Antibody variants against alkylphosphonate utilization protein

The target was alkylphosphonate utilization protein: MENLPDCPQCNCKYVYSDGSGLICPECNFEFQPSDVEEKVYKDSNGNILVDGDTVIITQNLKVKGASSSLKKGTKVKNIRLVEPEDGVHDISCKIPGFGAMMLKTSIVKKA

The starting antibody Fv had a heavy chain (HC) and a light chain (LC), each numbered sequentially: VH: QITLKESGPTLVKPTQTLTLTCTFSGFSLLTDLGNYSWIRQPPGKALEWLALIFPNDKKLNNPSLKSRLTVTKDTSKNQVVLTMTNMDPVDTATYYCARGRQATGLSYWGQGTLVTVSS VL: DIQMTQSPSSLSTSVGDRVTITCRASQGILPVLAWYQQKPGKAPKLLIYEAKRLRSGVASRFSGSGSGTDFTFTISSLQPEDVATYFCQQSWDEAWTFGQGTKLEIK

Predicted starting complex, target first:
Amino acid sequence: MENLPDCPQCNCKYVYSDGSGLICPECNFEFQPSDVEEKVYKDSNGNILVDGDTVIITQNLKVKGASSSLKKGTKVKNIRLVEPEDGVHDISCKIPGFGAMMLKTSIVKKA
Amino acid sequence: QITLKESGPTLVKPTQTLTLTCTFSGFSLLTDLGNYSWIRQPPGKALEWLALIFPNDKKLNNPSLKSRLTVTKDTSKNQVVLTMTNMDPVDTATYYCARGRQATGLSYWGQGTLVTVSS
Amino acid sequence: DIQMTQSPSSLSTSVGDRVTITCRASQGILPVLAWYQQKPGKAPKLLIYEAKRLRSGVASRFSGSGSGTDFTFTISSLQPEDVATYFCQQSWDEAWTFGQGTKLEIK
């Protein structure tokens, strides 16, 4: 049995196929399975972010367990965009001196 | 329906340069937000990632092969091209192209092409 | 480079059994880890991404878990069609690496 996705517009769990695509019975949104799998991520300015981008931190951030904060203006290379478990931390990255970290797309801008 | 197909020579002599082309159908490389990888697998052995190109044209290469690899994108032909210099019999493998996007992994793969390197 | 070490290298078990395969990263990777199934003569097929997320259309008997350095792939009840080699892969670092593979067979 194939696992049909929830509606990307309203989160309805009753999405069905009409043979040419997927339809939400609650909001009548029509989409393809691939539309759900390829989420679009945007920086604080609304610019599209993709894996491998370099971003710039737009504010000082306190890092749990670190003796210093992550400074505004820090460049972060080679980001990975993930589905956030907490709804907000959608960037996985490595920052020299801080190690592996999760960031929000809302506090970065594309370099 | 998205499909990928590898093309190029199946026999290469030692020291020659290998050029493989991955042709994409079902979407346009001009507008696609995916990354495109080349992976190889020697007969009976593990998968080895070779290189990729991101939508922003940034490239990453396997560090052990970096000086030998070039990956390029030709959006007018909807193709991604791998060039690998100074081929050796140990480079005999099935070569795959693949597409991924975001942290979803490599969700689309070509069927692979066996490249044999021998004199 | 981040080394990915799979265990076991091969496994033979019975239909209906629970199968567990592990993958250890040489350093932490948040959470960009995938699992692939490969049958002889075929390209790998992506099953699991982001360590635990099931790709659309993949059977629910497959699952993944783990974080940091230790990752687990599980088949809750082995089926005959699950005979394959399984690979983990990290794509978090600039040098992407696969595990060496786990060959799964039925007794």

Every structure and binding effect described here was inferred by computation, not observed in an experiment.

The first mutant combined HC R99N and HC R101G. Both arginines had formed salt bridges with target E38, and HC R101 also hydrogen-bonded to the backbone of E38 and K39. The result was a far poorer predicted binder than the start, which remained the incumbent. No reliable pose emerged, perhaps because this acidic loop had lost both positive partners.

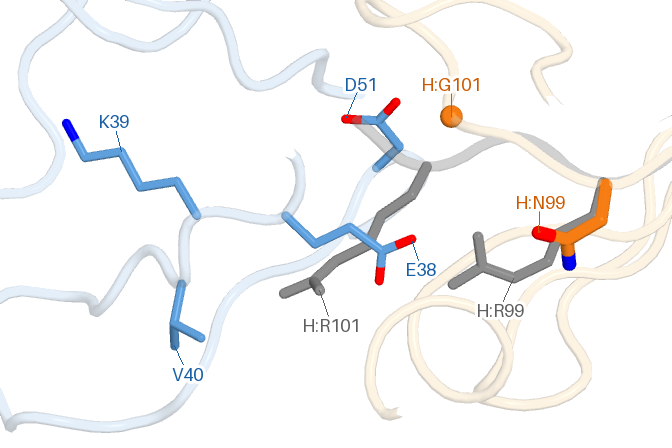
HC R99N and R101G are laid onto the earlier pose near target E38 and K39, with old side chains gray, new ones orange and target residues blue. Throughout, dashed lines are the polar contacts of just the one model drawn; the text counts only contacts that most of the models share.

Next came LC E50K and LC E94L. The first glutamate had rested against target V82 and E83, bonding to the E83 backbone, and the second against N78. This pair made a poorer predicted binder. The lysine kept the hydrogen bond but lost the packing, while the leucine still met N78. Nearby LC R53 lost its own bond to that backbone, so the charge reversal may have unsettled a neighbor.

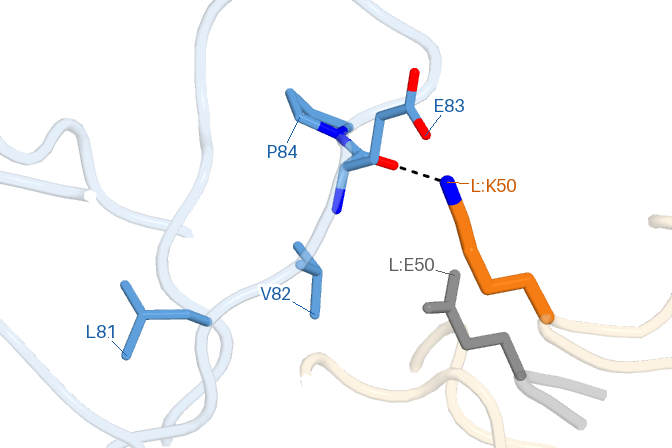
LC E50K is shown beside target V82 and E83.

HC R101G was then joined by LC Q27R, Y49A and W92R. The arginine had held target E38, the glutamine and tyrosine had grazed K94 and E83 respectively, and the tryptophan had bonded to S92 while covering C93, K94 and A100. A far poorer predicted binder resulted, with no dependable pose. Disrupting two separate patches was probably too much.

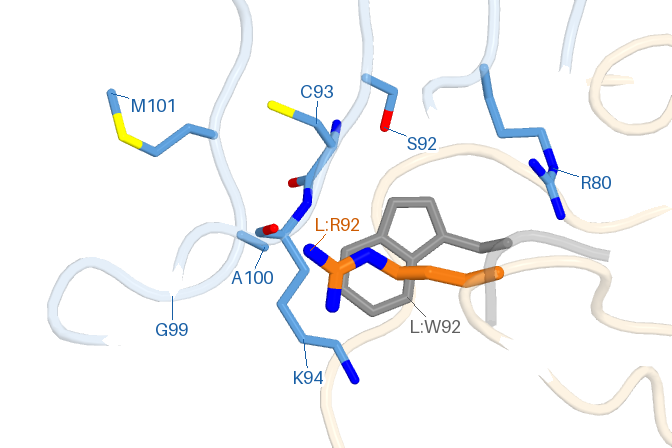
LC W92R is overlaid on the earlier pose among target S92, C93, K94 and A100.

Another mutant paired LC W92M and E94D in the third light-chain loop, replacing that same tryptophan and the glutamate against target N78. As a predicted binder, it was about level with the incumbent. Methionine still covered target C93, K94 and A100, and aspartate hydrogen-bonded to N78. The tryptophan's packing therefore seemed to matter more than its bond to target S92.

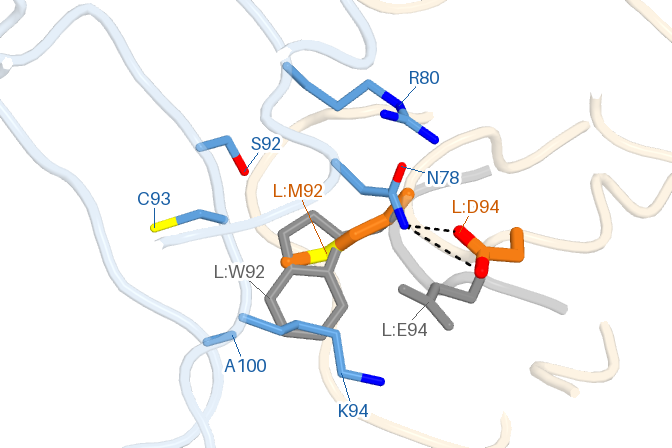
LC W92M and E94D appear with target N78, C93, K94 and A100.

HC R99K and LC D93E each preserved a charge. The arginine had paired with target E38, while the aspartate had paired with K94 and bonded through its backbone to R80. The mutant was a poorer predicted binder. Both salt bridges survived, but the pose shifted, the R80 bond disappeared, and packing on target Y41 and M101 was lost. Side-chain geometry apparently mattered as well as charge.

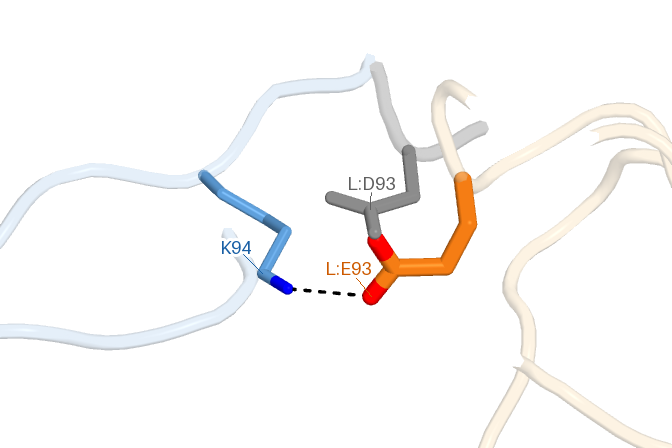
LC D93E is drawn next to target K94.

HC F54M, P55E and A103D came together with LC L30I. In that order, the original residues had touched target D51 and G52, leaned on V50, bonded backbone to backbone with L81, and covered A100 through M102. This was a far poorer predicted binder, and it could not be placed with confidence. Two more negative charges facing an acidic surface offered one plausible cause, though no mutation was isolated.

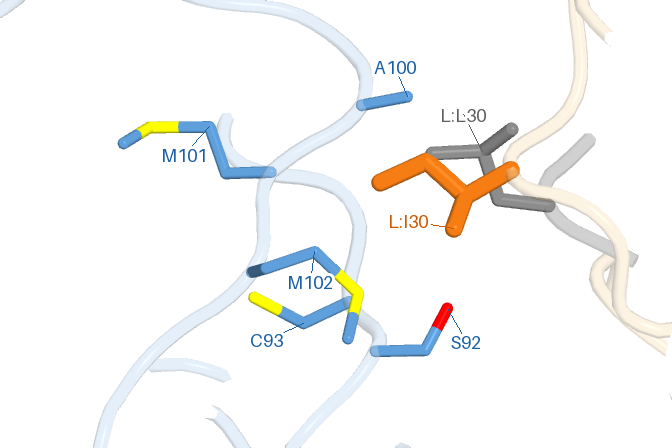
LC L30I is shown with target A100, M101 and M102.

HC L60W and LC S91E replaced a leucine that had brushed target N78 and R80 and a serine whose backbone had bonded to R80. The predicted binder was neither clearly better nor poorer. Tryptophan settled against N78 and glutamate added a salt bridge to R80. However, HC R101 and LC D93 gave up hydrogen bonds, which may have offset those gains.

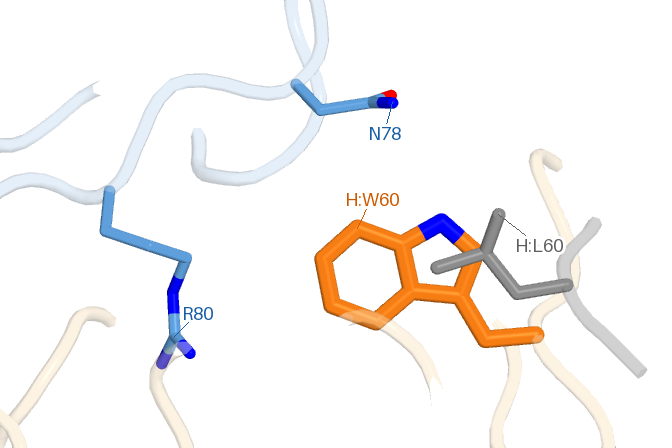
HC L60W appears beside target N78 and R80.

HC R101D and LC L30V altered the arginine holding target E38 and K39 and the leucine lying across A100 through M102. Together they gave a far poorer predicted binder, without a trustworthy pose. Aspartate would be expected to repel target E38, although the shorter reach of valine could also have contributed.

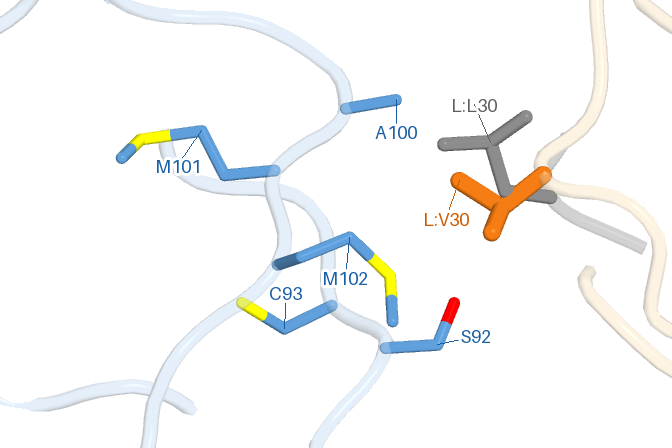
LC L30V is drawn alongside target A100, M101 and M102.

The next mutant carried HC F54R, R101Y and Q102Y with LC S91Q. The heavy-chain residues had contacted target D51 and G52, E38 and K39, and Y41, D51 and L81, respectively, and the serine had bonded to R80. It proved a comparable predicted binder, so the incumbent stayed. The new arginine paired with target D51 but approached the positive R80, which the new glutamine still held by its backbone. HC Y102 covered target Y41, V50 and L81. HC Y101 lay against target E38 and K39 and kept the K39 hydrogen bond, suggesting that a large neutral side chain could do part of arginine's job.

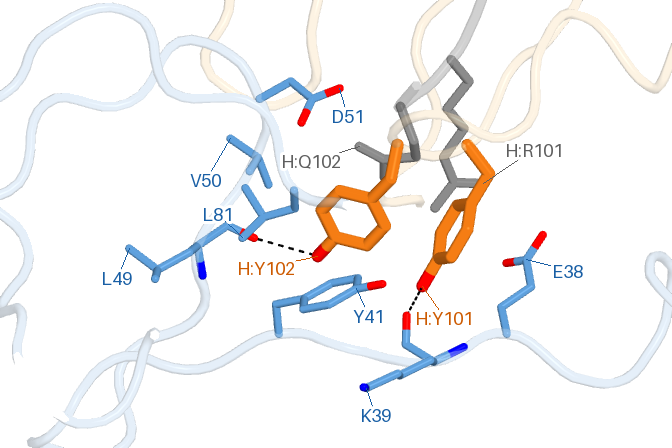
HC R101Y and Q102Y are shown among target E38, K39, Y41, V50 and L81.

LC Q27K and E50V changed the glutamine that had skimmed target K94 and the glutamate against V82 and E83. Predicted binding was essentially unchanged. The lysine found no lasting partner, the valine scarcely reached E83, and the pose moved. The glutamate's contacts thus looked dispensable, possibly because they came with repulsion from target E83.

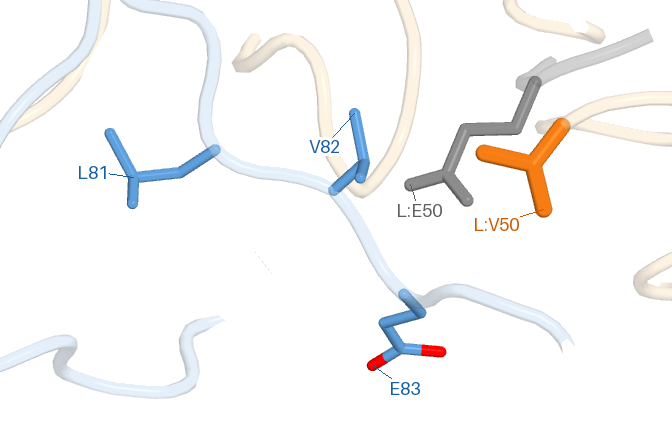
LC E50V appears near target L81, V82 and E83.

HC P55A and LC R55S followed. The proline had rested on target V50, and the arginine had made only glancing contact with E37. This mutant was a better predicted binder and became the incumbent, carrying both mutations forward. Alanine kept the contact with target V50, HC N56 joined it there, and the serine had no stable partner. Removing proline may have let the second heavy-chain loop settle, but the two effects were not separated.

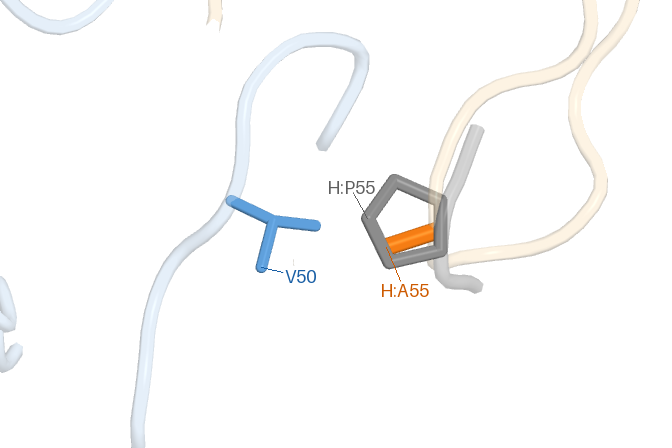
HC P55A is drawn with target V50.

On that background came HC L60F and Q102N. The leucine had just reached target N78, and in this incumbent the glutamine had offered only a backbone hydrogen bond to R80. Out came a better predicted binder, and both mutations were kept. Phenylalanine packed against N78, while asparagine lay against target Y41 and L81 and bonded through its backbone to D51 and R80. A closer fit at either site could have explained the gain.

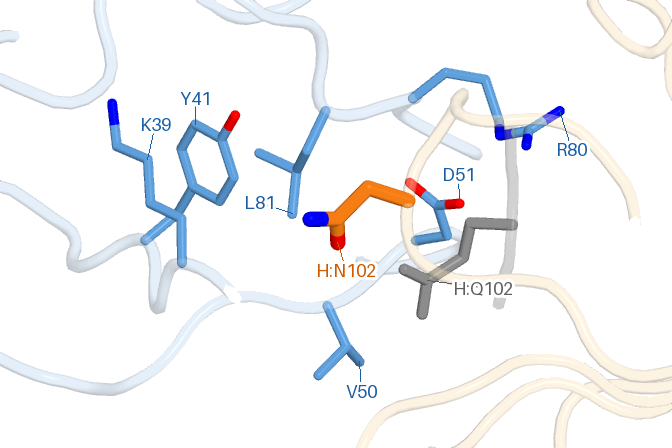
HC Q102N is shown among target Y41, D51, R80 and L81.

HC N56S, R99H, R101S and N102G were then combined. HC N56 had touched target V50 and bonded to G52 and D53, the arginines had paired with E38, and HC N102 had made the contacts just described. The combination was a far poorer predicted binder than the incumbent. With no credible pose to inspect, the likeliest explanation was the loss of several anchoring side chains from the third heavy-chain loop.

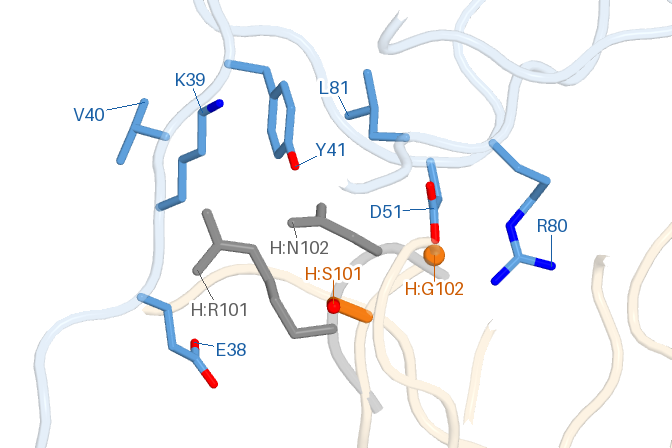
HC R101S and N102G are superimposed on the earlier pose near target E38, K39, Y41 and L81.

Another mutant joined HC N35S to LC S55R, S56V and W92F. The asparagine had brushed target D51 and R80, neither serine had held a steady contact, and the tryptophan had bonded to S92 and covered K94 and A100. A better predicted binder emerged and took over as incumbent, with all four mutations, including the return to LC R55. Valine packed against target P5, P33 and E37, and the backbones of LC L54 and R55 bonded to target N3. Phenylalanine covered target C93, K94 and A100, while HC S35 had no lasting contact. Extending the interface toward the target's amino terminus plausibly helped, though the credit belonged to the set.

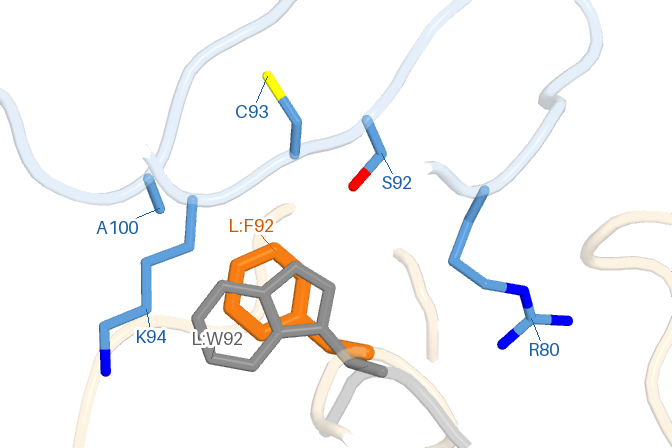
LC W92F appears with target S92, C93, K94 and A100.

HC N56E and LC S91Q replaced the asparagine contacting target V50, G52 and D53 and the serine bonded to R80. The mutant and the incumbent were similar predicted binders. Glutamine preserved the bonds to R80. Glutamate gained a salt bridge to target K110 but sat close to D53, so attraction and repulsion may have canceled.

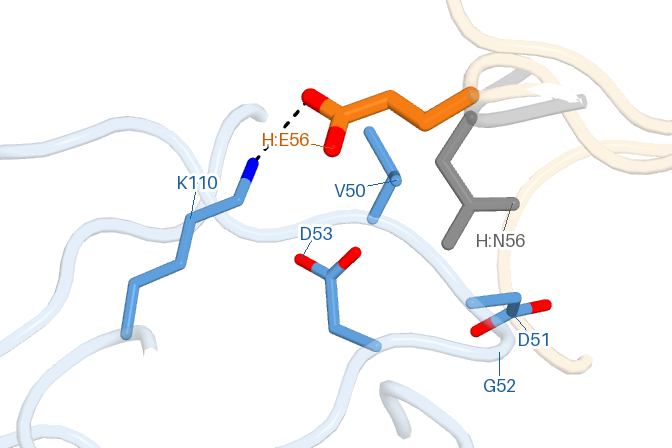
HC N56E is drawn beside target V50, D53 and K110.

HC F54Q and N102R were tried with LC R53W and W96F. The heavy-chain pair had packed against target D51, G52, Y41 and L81, LC R53 had paired with target E83, and LC W96 had leaned on target R80. These changes yielded a poorer predicted binder. HC Q54 and LC F96 hardly reached the target, and LC W53 kept its packing without the salt bridge. HC R102 bonded to target Y41 but lost the hydrogen bonds to K39, D51 and R80. Several separate losses probably added up.

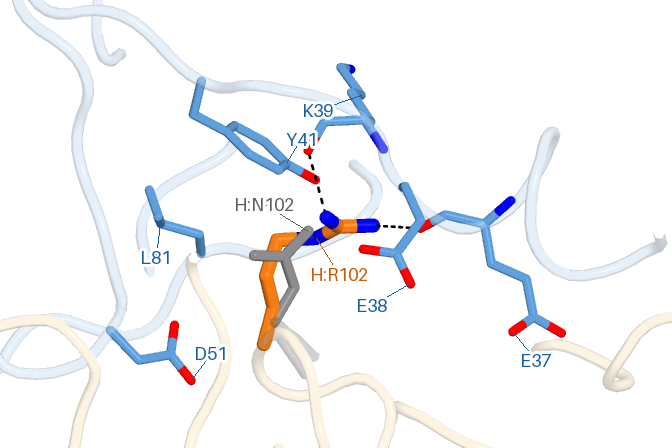
HC N102R is shown amid target K39, Y41, D51 and L81.

LC S91G and F92E changed the serine bonded to target R80 and the phenylalanine over C93, K94 and A100. Against the incumbent, this was a poorer predicted binder. Glycine kept only the backbone bond. Glutamate formed a salt bridge with target K94 and backbone bonds to N78 and R80, but left C93 and A100 without its cover. The new polar contacts apparently did not repay the lost packing and serine hydroxyl.

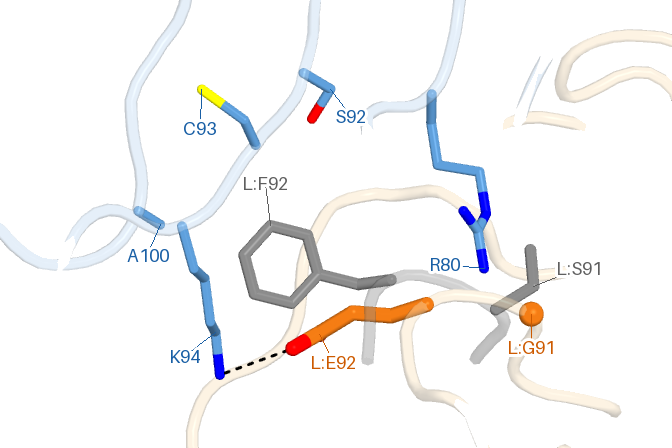
LC S91G and F92E appear beside target R80, C93, K94 and A100.

The best design overall, a far better predicted binder than the start, carried HC N35S, P55A, L60F and Q102N with LC S56V and W92F: VH: QITLKESGPTLVKPTQTLTLTCTFSGFSLLTDLGSYSWIRQPPGKALEWLALIFANDKKFNNPSLKSRLTVTKDTSKNQVVLTMTNMDPVDTATYYCARGRNATGLSYWGQGTLVTVSS VL: DIQMTQSPSSLSTSVGDRVTITCRASQGILPVLAWYQQKPGKAPKLLIYEAKRLRVGVASRFSGSGSGTDFTFTISSLQPEDVATYFCQQSFDEAWTFGQGTKLEIK

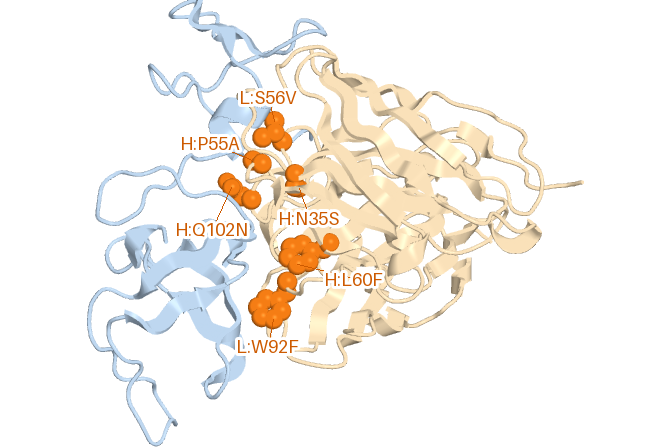
The whole final complex shows the target in pale blue, the binder in pale orange and side chains that differ from the start as orange spheres.

What, then, did this target want? Because mutations came in groups, each preference was an inference. The predictions favored arginines at HC 99 and 101 facing target E38, although tyrosine at HC 101 was tolerated in one combination. They favored a compact asparagine at HC 102 against target Y41 and L81, with the HC A103 backbone bonded to L81. Around that center, they favored alanine at HC 55 on target V50 and phenylalanines at HC 54 and 60 against target D51, G52 and N78.

On the light chain, the predictions favored nonpolar packing: LC L30 across target A100 through M102, LC F92 over target C93, K94 and A100, and LC V56 against target P5 and P33. LC K52 and R53 supplied positive partners for target E85 and E83, while LC 91 accepted several polar side chains beside target R80. The combinations to avoid were those that put small or acidic residues at HC 101, charged residues at LC 92 or beta-branched residues at LC 30, or that replaced HC R99. An added salt bridge was no guarantee of a better predicted binder.